# Editing an antibody Fv against an archaeal NEW3 domain protein

The binder covered a surface made mostly of loops, with two strands also contributing, where aromatic rings and prolines lay among positively charged side chains. The target was an alpha-galactosidase NEW3 domain-containing protein from a Euryarchaeota archaeon, possibly a single domain of it. All structures and binding effects described here were inferred by computation, not observed.

Target sequence: MIRISTMFIPYKLVLSEKRPVALEISIKNTGAESRLTSILVEVPYELSLNAGGYVRRKEQRLGTLKPGETKKITFYIFPKPTTGPGDYEIVITAMEHLDDYTYVAGETTKTVTLKVV

Starting Fv: VH: DVQLQESGPSLVKPSQTLSLTCSVTGDTDKYTLWSWIRKFPGNRLEYMGYVDSLDDIDYNPSLKSRISITRDTSKNQYYLDLNSVTTEDTATYYCANLQRGYWGQGTLVTVSA VL: DIVLTQSPATLSVTPGNSVSLSCRASQSVRDYLHWYQQKSHESPRLLIKYASRRASGIPSRFRGRGRGTRFRLSINSVETEDFGMYFCQQGDELPLTFGGGTKLEIK

A model of the two together, with the target as the first chain:
């Protein structure tokens, strides 16, 4: 079983500062078996996972997580020139794989809210 | 001001690797993204891929098996390798920051036997 | 891939007249549509970003409009320096794609 923990650094995206926020994600294997693991982060159209403004979904392969092992990954969330203030849902999916990354044996999903001002 | 300059050979033989360098000066942005774009005869533009300052990389699926984009942060240089070229790869190659609208001058690469 | 279709392919105009160029997307790109000008022997120049926002230093005679799948670039009172190629580009999803271009030429 995979546990997802998250933190925004800083807590909110301030449009006037013209910089991204870091989404720090911790992925922990709470199960008894090692699992080949990947993570997918999805942002709404008003945000982007790259500075260019055109990546809304991004996958990271984490390799095999041993029982009790935690891996940390950071994604950067950028505003676009068209981004307005509001609350935006970020969807994080941790995927467990069997032999290689093409086969998904299980998923754990967490939705978190990024405040934009 | 930001300036981009492409450099590399102007003639490449079929089956060889096309290698280009993009040199960037004047960039003060902390979170920059550099793309490679080519313009074919007949004015068709094609996005090839990008690399950013956080080492995030994307390749156009049409080129995925043949393309490599890398960078040298100490030199502020960005590199394109395109393997196994054919005459259909003849184009003017640009490096660009599309979000800011900065483009290099372009370099014509001809693939000919 | 998102296909951008530009029309007309060629537009002949006398300086001083106004023109409108079309770009149609195969699916909605919202307002993530940008316009470039490329004159002979020059690099592309960003004119309009996000459908309607002029880039820095672009004259007010250039105006963009549209949202979703249909976009237009207007040039009021065309000047001799405006002749060249015009491209639309979508920034909504990878791979990024460009239109086939419209050549603006002197009549």
């Amino acid at each position: 079983m995979i546990r997802i923990s998250t933190m925004f650094i800083p807590y909110k995206l301030v449009l006037s500062e013209k910089r991204p926020v870091a989404l720090e994600i911790s992925i922990k294997n709470t199960g008894a078996e090692s699992r080949l693991t990947s993570i997918l982060v999805e942002v709404p159209y008003e945000l982007s996972l790259n500075a260019g403004g055109y990546v809304r979904r991004k996958e990271q392969r984490l390799g095999t997580l041993k029982p009790g092992e935690t891996k940390k990954i950071t994604f950067y969330i950028f505003p676009k020139p068209t981004t307005g203030p509001g609350d935006y849902e970020i969807v994080i999916t941790a995927m467990e794989h069997l032999d290689d990354y093409t086969y998904v044996a299980g998923e754990t999903t967490k939705t978190v809210t990024l405040k934009v001002v | 001001d930001v300036q981009l300059q492409e450099s590399g050979p102007s003639l490449v033989k079929p089956s060889q690797t096309l290698s280009l360098t993009c040199s960037v000066t004047g960039d003060t942005d902390k979170y920059t993204l550099w793309s490679w774009i080519r313009k074919f005869p007949g004015n068709r533009l094609e996005y090839m891929g990008y690399v950013d300052s956080l080492d995030d990389i994307d390749y156009n699926p049409s080129l995925k098996s043949r393309i490599s984009i890398t960078r040298d942060t100490s030199k502020n240089q960005y590199y394109l390798d395109l393997n196994s070229v054919t005459t259909e790869d003849t184009a003017t190659y640009y490096c660009a920051n599309l979000q800011r609208g900065y483009w290099g001058q372009g370099t014509l690469v001809t693939v000919s036997a | 891939d998102i296909v951008l279709t530009q029309s007309p392919a060629t537009l002949s105009v006398t300086p001083g007249n106004s023109v409108s160029l079309s770009c149609r997307a195969s699916q909605s790109v919202r307002d993530y549509l940008h316009w470039y000008q490329q004159k002979s022997h020059e690099s592309p120049r960003l004119l309009i970003k996000y459908a309607s926002r002029r880039a820095s230093g672009i004259p007010s005679r250039f105006r963009g409009r549209g949202r979703g799948t249909r976009f237009r670039l207007s040039i009021n009172s065309v000047e001799t320096e405006d002749f060249g190629m015009y491209f639309c580009q979508q920034g909504d999803e990878l791979p990024l794609t460009f239109g086939g271009g419209t050549k603006l030429e002197i009549k």

Binder residues carry H: (heavy chain) or L: (light chain), and target residues have no prefix. Numbering is sequential along each chain rather than by an antibody scheme.

At the start, H:L33, H:Y50, L:L94 and L:L96 gathered around target Y54. H:Y50 also hydrogen-bonded to N50, H:Q99 to the A51 backbone, and L:Y32 to K80 and the Y45 backbone. Salt bridges joined H:D56 to K58 and L:D92 to R56. Each trial applied script-chosen edits to the parent sequence, the best design so far, and only improvements were carried forward.

## Trial 1: L:Y50R/L:R53F

With L:Y50R/L:R53F, computed binding went down. In CDR-L2, L:Y50 had rested against P81 and T82, which L:R53 only grazed. The variant could not be placed reliably, but a ring at position 53 may have been a poor substitute for one lying directly on the proline.

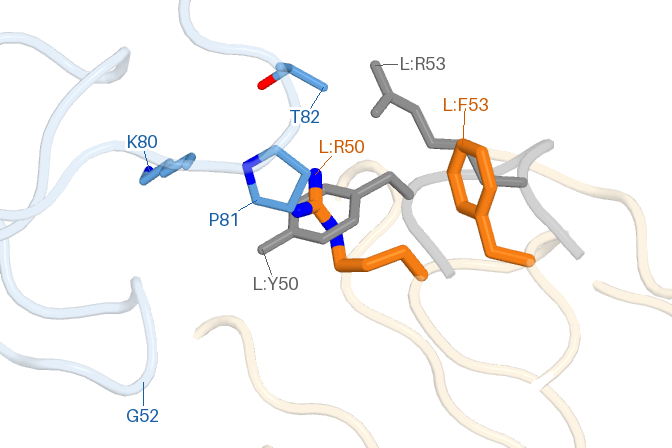
L:Y50R/L:R53F near target G52, K80, P81 and T82, with old side chains gray, new ones orange and target residues blue. In every panel, a dashed line is a polar contact in that particular model; some don't hold up in repeat predictions, and the text doesn't count them.

## Trial 2: H:L54G/L:R53L/L:L96Y

The H:L54G/L:R53L/L:L96Y variant was predicted to bind worse. H:L54 had touched Y76 and L:L96 had touched Y54, while L:R53 was peripheral. No dependable complex emerged. Glycine removed a hydrophobic side chain and tyrosine may have crowded Y54, so either could have contributed.

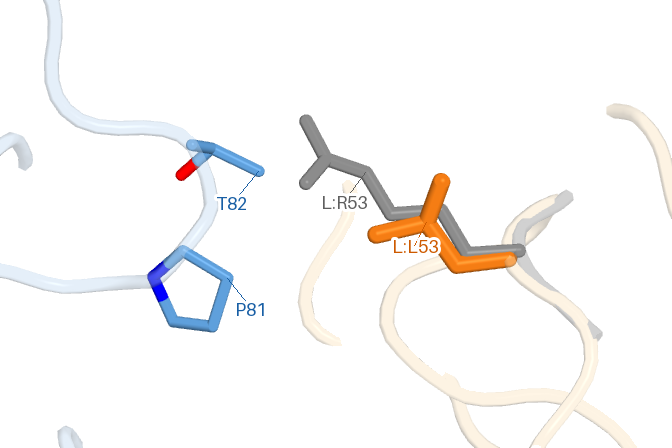
L:R53L beside target P81 and T82, overlaid on the parent's pose.

## Trial 3: H:S35R/H:Y50L/L:L94W

The modelled interface deteriorated with H:S35R/H:Y50L/L:L94W. All three positions bordered Y54, although H:S35 scarcely reached it. Leucine could not reproduce the hydrogen bond from H:Y50 to N50, and arginine and tryptophan may have been too bulky. The new arrangement remained uncertain.

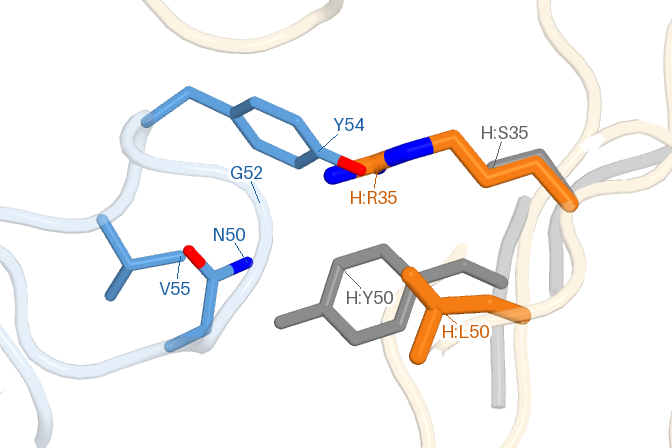
H:Y50L/H:S35R laid onto the parent's pose near target N50, G52, Y54 and V55.

## Trial 4: H:Y31N/L:D92E/L:L94S

H:Y31N/L:D92E/L:L94S made the modelled interaction weaker. H:Y31 had lain against P20 and F78, and L:L94 against Y54 and V55. Small polar replacements probably covered these surfaces poorly, while glutamate lengthened the acid paired with R56. No trustworthy structure was available to check this.

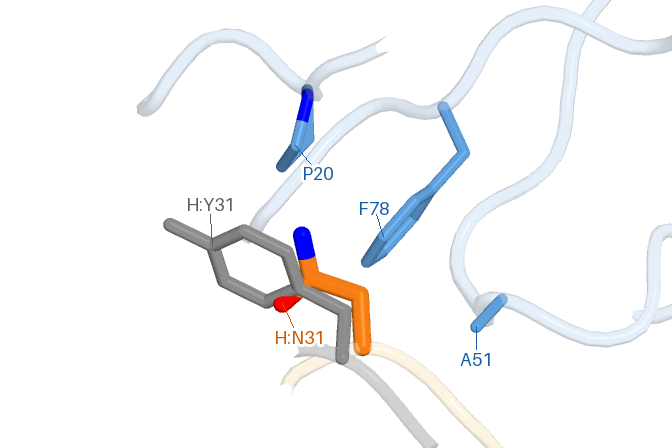
H:Y31N with target P20, A51 and F78, superposed on the parent's pose.

## Trial 5: H:Y31I/L:Y50D

By the model, H:Y31I/L:Y50D was less likely to bind. Both tyrosines had contacted prolines, H:Y31 at P20 and L:Y50 at P81. Flat aromatic faces suit proline rings, which may explain the loss, although the variant's own contacts were unresolved.

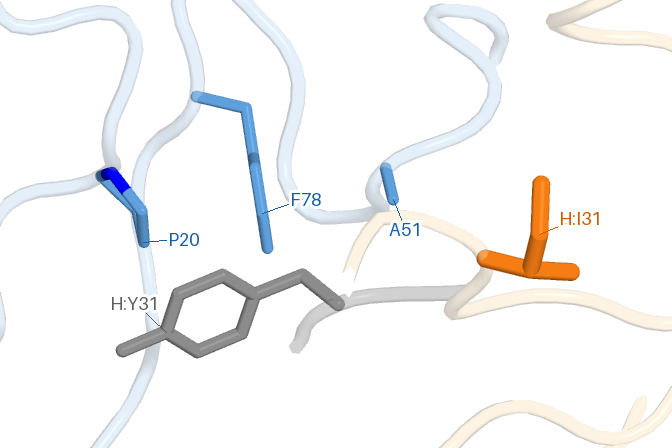
H:Y31I near target P20, A51 and F78, overlaid on the parent's pose.

## Trial 6: H:D56I/L:R53A

Computed binding fell with H:D56I/L:R53A. Isoleucine removed the CDR-H2 charge that paired with K58, and alanine shortened a side chain that had only brushed P81 and T82. The salt bridge seemed the likelier cost, but the edits were not separated and the binder's placement was uncertain.

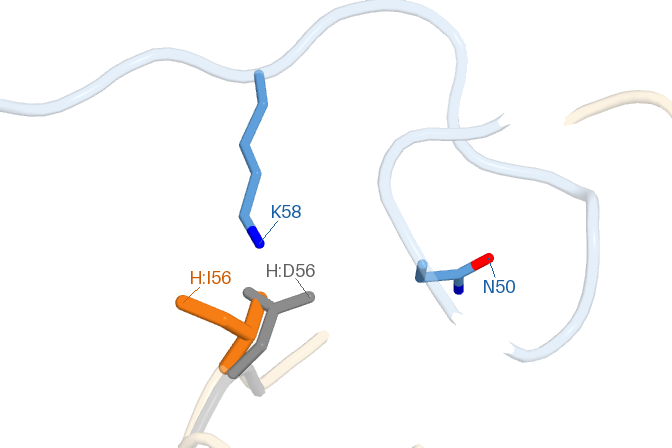
H:D56I beside target N50 and K58, laid onto the parent's pose.

## Trial 7: L:Y50F/L:L96Y

L:Y50F/L:L96Y was predicted to bind worse than the parent sequence. Phenylalanine kept the ring that had met P81 and T82, losing only the hydroxyl, whereas tyrosine added bulk to CDR-L3 beside Y54. Crowding was plausible, but without a settled complex a role for the hydroxyl could not be excluded.

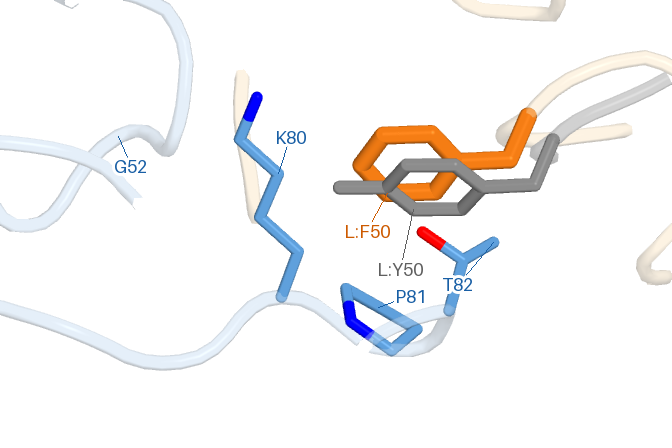
L:Y50F with target G52, K80, P81 and T82.

## Trial 8: H:Y31L/L:G91M

After H:Y31L/L:G91M, the modelled interaction got weaker. Leucine offered P20 and F78 a hydrophobic partner without a ring. L:G91 had just reached G53 and Y54, where a long methionine may not have fitted. The model gave no reliable view of either new side chain.

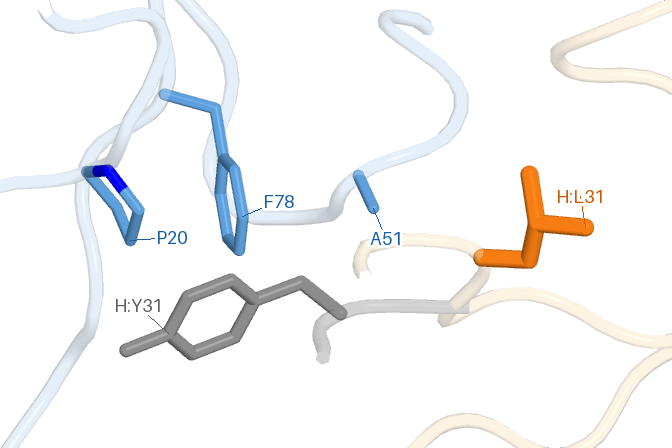
H:Y31L superposed on the parent's pose near target P20, A51 and F78.

## Trial 9: H:D58N/H:Q99N/L:Y32D

With H:D58N/H:Q99N/L:Y32D, computed binding went up sharply. In CDR-L1, L:Y32 had leaned on K80 and hydrogen-bonded to it. L:D32 formed a salt bridge with that lysine instead, and still had a backbone hydrogen bond with Y45. Nearby, L:D31 gained a hydrogen bond to Y45, and L:Y50 gained contact with K80.

In CDR-H3, H:N99 lay against G52 where glutamine had bonded to the A51 backbone. Heavy position 58 had no lasting contact before or after. Pairing the K80 charge was a plausible source of the gain, though no edit was isolated. All three entered the parent sequence.

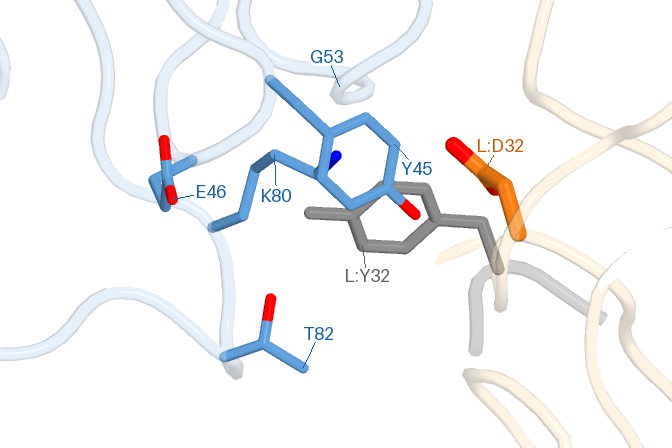
L:Y32D among target Y45, E46, G53, K80 and T82.

## Trial 10: H:L54Q/L:L94F

H:L54Q/L:L94F was predicted to bind far worse than the new parent sequence. Each leucine had met a target tyrosine, H:L54 at Y76 and L:L94 at Y54. The variant found no convincing fit, perhaps because glutamine was too polar or phenylalanine too large.

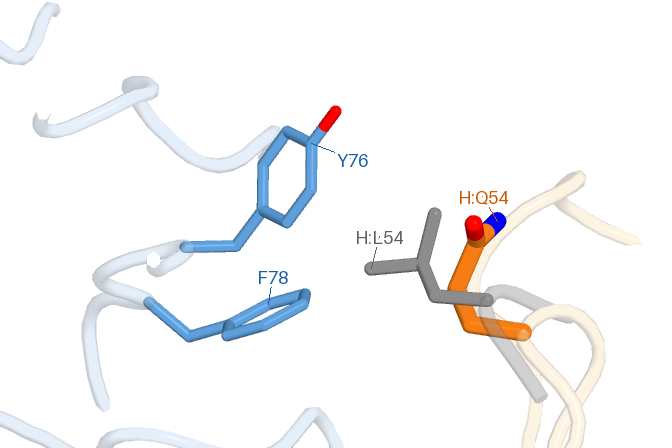
H:L54Q beside target Y76 and F78.

## Trial 11: H:Y50H/L:D32E/L:L96F

The modelled interface deteriorated greatly with H:Y50H/L:D32E/L:L96F. The original residues had supplied the N50 hydrogen bond, the K80 salt bridge and packing around Y54. Their replacements were chemically similar but differed in reach and shape, suggesting that geometry mattered. The new contacts could not be established.

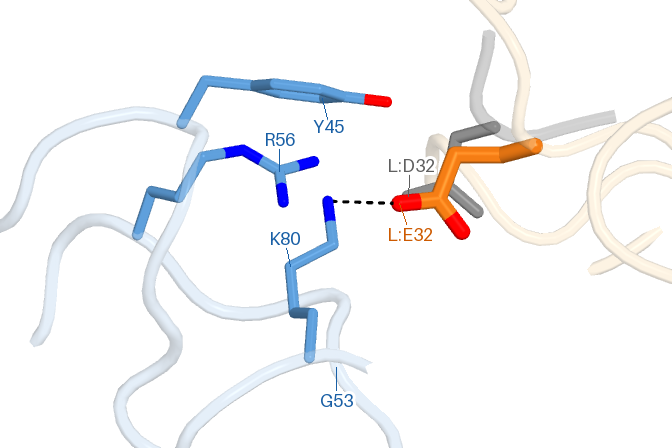
L:D32E with target Y45, G53, R56 and K80.

## Trial 12: L:R30E/L:Y50T/L:L94H

L:R30E/L:Y50T/L:L94H left the Fv much less likely to bind, by the model. L:R30 had rested on Y45, L:Y50 had spanned K80, P81 and T82, and L:L94 had flanked Y54. A charge reversal, a lost ring and added polarity may each have hurt, and no clear binding mode remained.

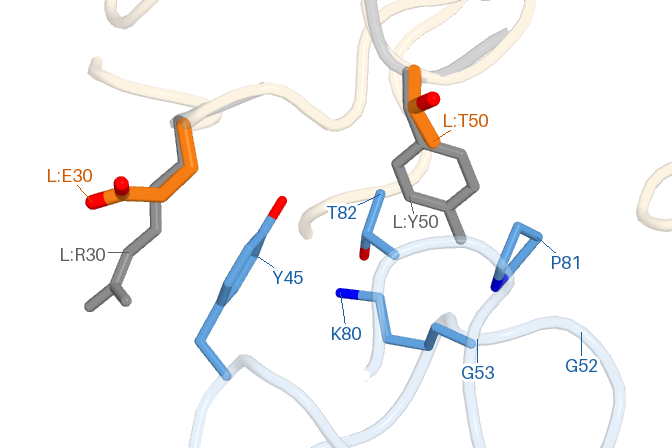
L:Y50T/L:R30E overlaid on the parent's pose near target Y45, K80, P81 and T82.

## Trial 13: H:L54F/H:L98I/H:R100G

Computed binding went down with H:L54F/H:L98I/H:R100G. H:F54 still met Y76, H:I98 lost the leucine's faint contact with Y54, and heavy position 100 had no steady target partner in either form. Elsewhere, L:R30 came close to the similarly charged R56. That repulsion may have contributed, but contacts at the edited sites explained little.

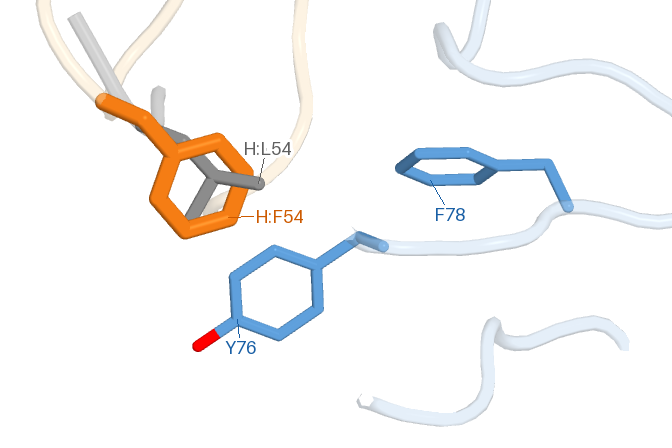
H:L54F next to target Y76 and F78.

## Trial 14: H:L33V/H:Y50Q/H:L54F

The modelled interaction got much weaker with H:L33V/H:Y50Q/H:L54F. H:L33 and H:Y50 had formed the heavy-chain wall beside Y54, which a shorter valine and a ringless glutamine may have opened. H:F54 had kept its Y76 contact in trial 13, but here the complex was too uncertain to read.

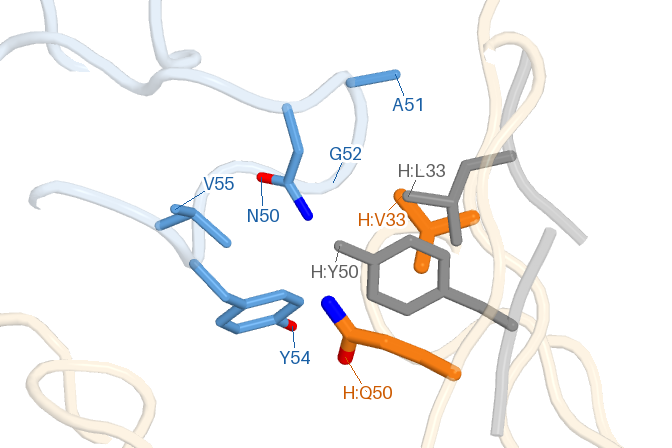
H:L33V/H:Y50Q with target N50, A51, G52, Y54 and V55.

## Trial 15: H:I57T/L:D31K

The modelled interface improved with H:I57T/L:D31K. L:K31 kept the backbone hydrogen bond to Y45 but gave up the aspartate's other hydrogen bond and its packing there. Neighboring L:D32 now lay against Y45, and contact with G52 passed from H:N99 to H:L33. Heavy position 57 made no steady contact in either form.

These shifts did not clearly explain the gain, although replacing one of two adjacent aspartates may have eased repulsion within CDR-L1. Both edits joined the parent sequence.

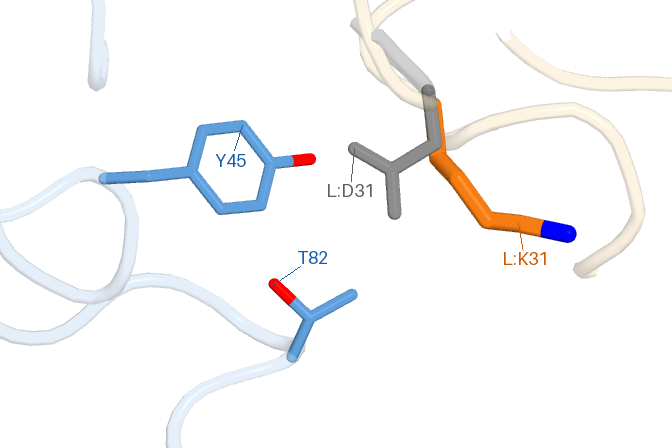
L:D31K near target Y45 and T82.

## Trial 16: H:Y50T/L:D92R/L:L96Y

H:Y50T/L:D92R/L:L96Y sent computed binding down steeply. L:D92 had held R56 through a salt bridge and a backbone hydrogen bond, so arginine probably introduced repulsion. The other edits removed one ring beside Y54 and added another in place of leucine. The variant could not be positioned with confidence.

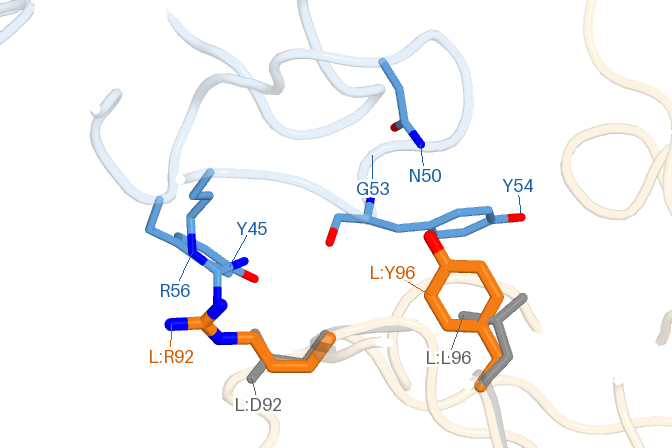
L:D92R/L:L96Y laid onto the parent's pose with target Y45, N50, G53, Y54 and R56.

## Trial 17: H:Y50I/L:G91T

H:Y50I/L:G91T was predicted to bind far worse. Both new side chains touched Y54, but the hydrogen bond to N50 vanished, and H:L33 left G52 and Y54 for A51. H:N99 regained G52 and L:R53 bonded to the P81 backbone. These additions apparently could not offset the disturbance around N50 and Y54.

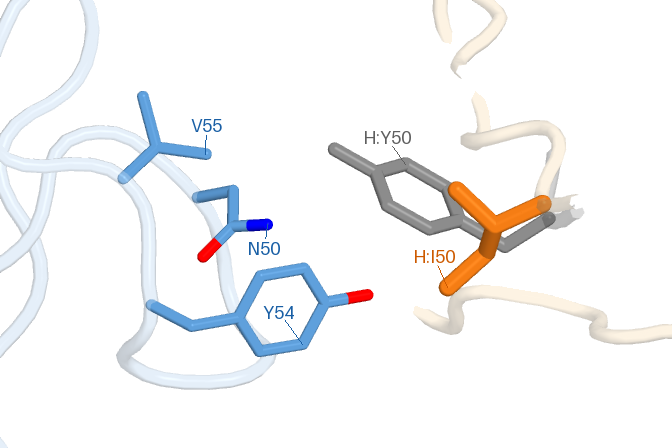
H:Y50I beside target N50, Y54 and V55.

## Trial 18: H:L54M/H:D56E/L:G91S

Computed binding was essentially unchanged by H:L54M/H:D56E/L:G91S. Methionine preserved the Y76 contact and glutamate the K58 salt bridge, while L:S91 settled against Y54 and H:Y31 reached R19. This part of CDR-H2 seemed to tolerate these similar, flexible side chains. The parent sequence was retained.

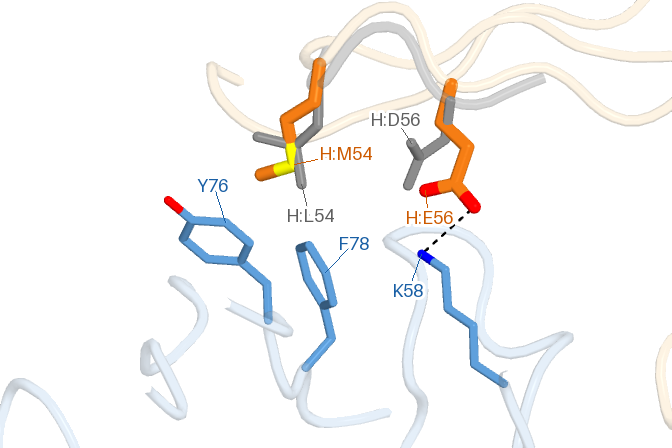
H:L54M/H:D56E with target K58, Y76 and F78.

## The resulting design: H:I57T/H:D58N/H:Q99N/L:D31K/L:Y32D

The best design came from trial 15 and included the edits of trial 9. It was predicted to bind far better than the starting Fv, and its interface was modelled with confidence.

Final Fv: VH: DVQLQESGPSLVKPSQTLSLTCSVTGDTDKYTLWSWIRKFPGNRLEYMGYVDSLDDTNYNPSLKSRISITRDTSKNQYYLDLNSVTTEDTATYYCANLNRGYWGQGTLVTVSA VL: DIVLTQSPATLSVTPGNSVSLSCRASQSVRKDLHWYQQKSHESPRLLIKYASRRASGIPSRFRGRGRGTRFRLSINSVETEDFGMYFCQQGDELPLTFGGGTKLEIK

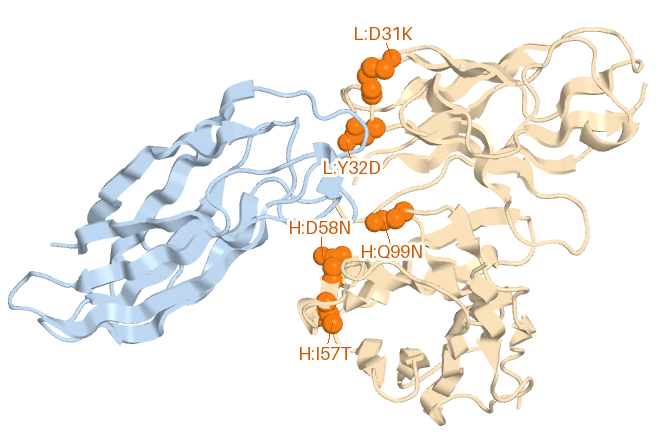
The whole final complex, with the target pale blue, the binder pale orange and side chains that differ from the start as orange spheres.

## What this target wanted from a binder

The predictions favored surrounding Y54 with leucines at H:L33, L:L94 and L:L96 and a tyrosine at H:Y50, which also hydrogen-bonded to N50. They also favored tyrosines on the proline-containing patches, with H:Y31 against P20 and F78, and L:Y50 across K80, P81 and T82. Y76 was served by hydrophobic H:L54, where methionine appeared acceptable.

The target's positive charges were best met, in the model, by acids: L:D32 for K80, L:D92 for R56 and H:D56 for K58. Only the last took glutamate in a variant that held its ground. In the final complex, H:N99 bonded to the A51 backbone, while L:R30, L:K31 and L:D32 engaged Y45.

The predictions disfavored variants that put rings at L:L94 or L:L96, replaced H:Y31, H:Y50 or L:Y50, or removed or reversed a paired charge. Every trial combined edits, so these preferences were inferred from patterns across variants rather than from single substitutions.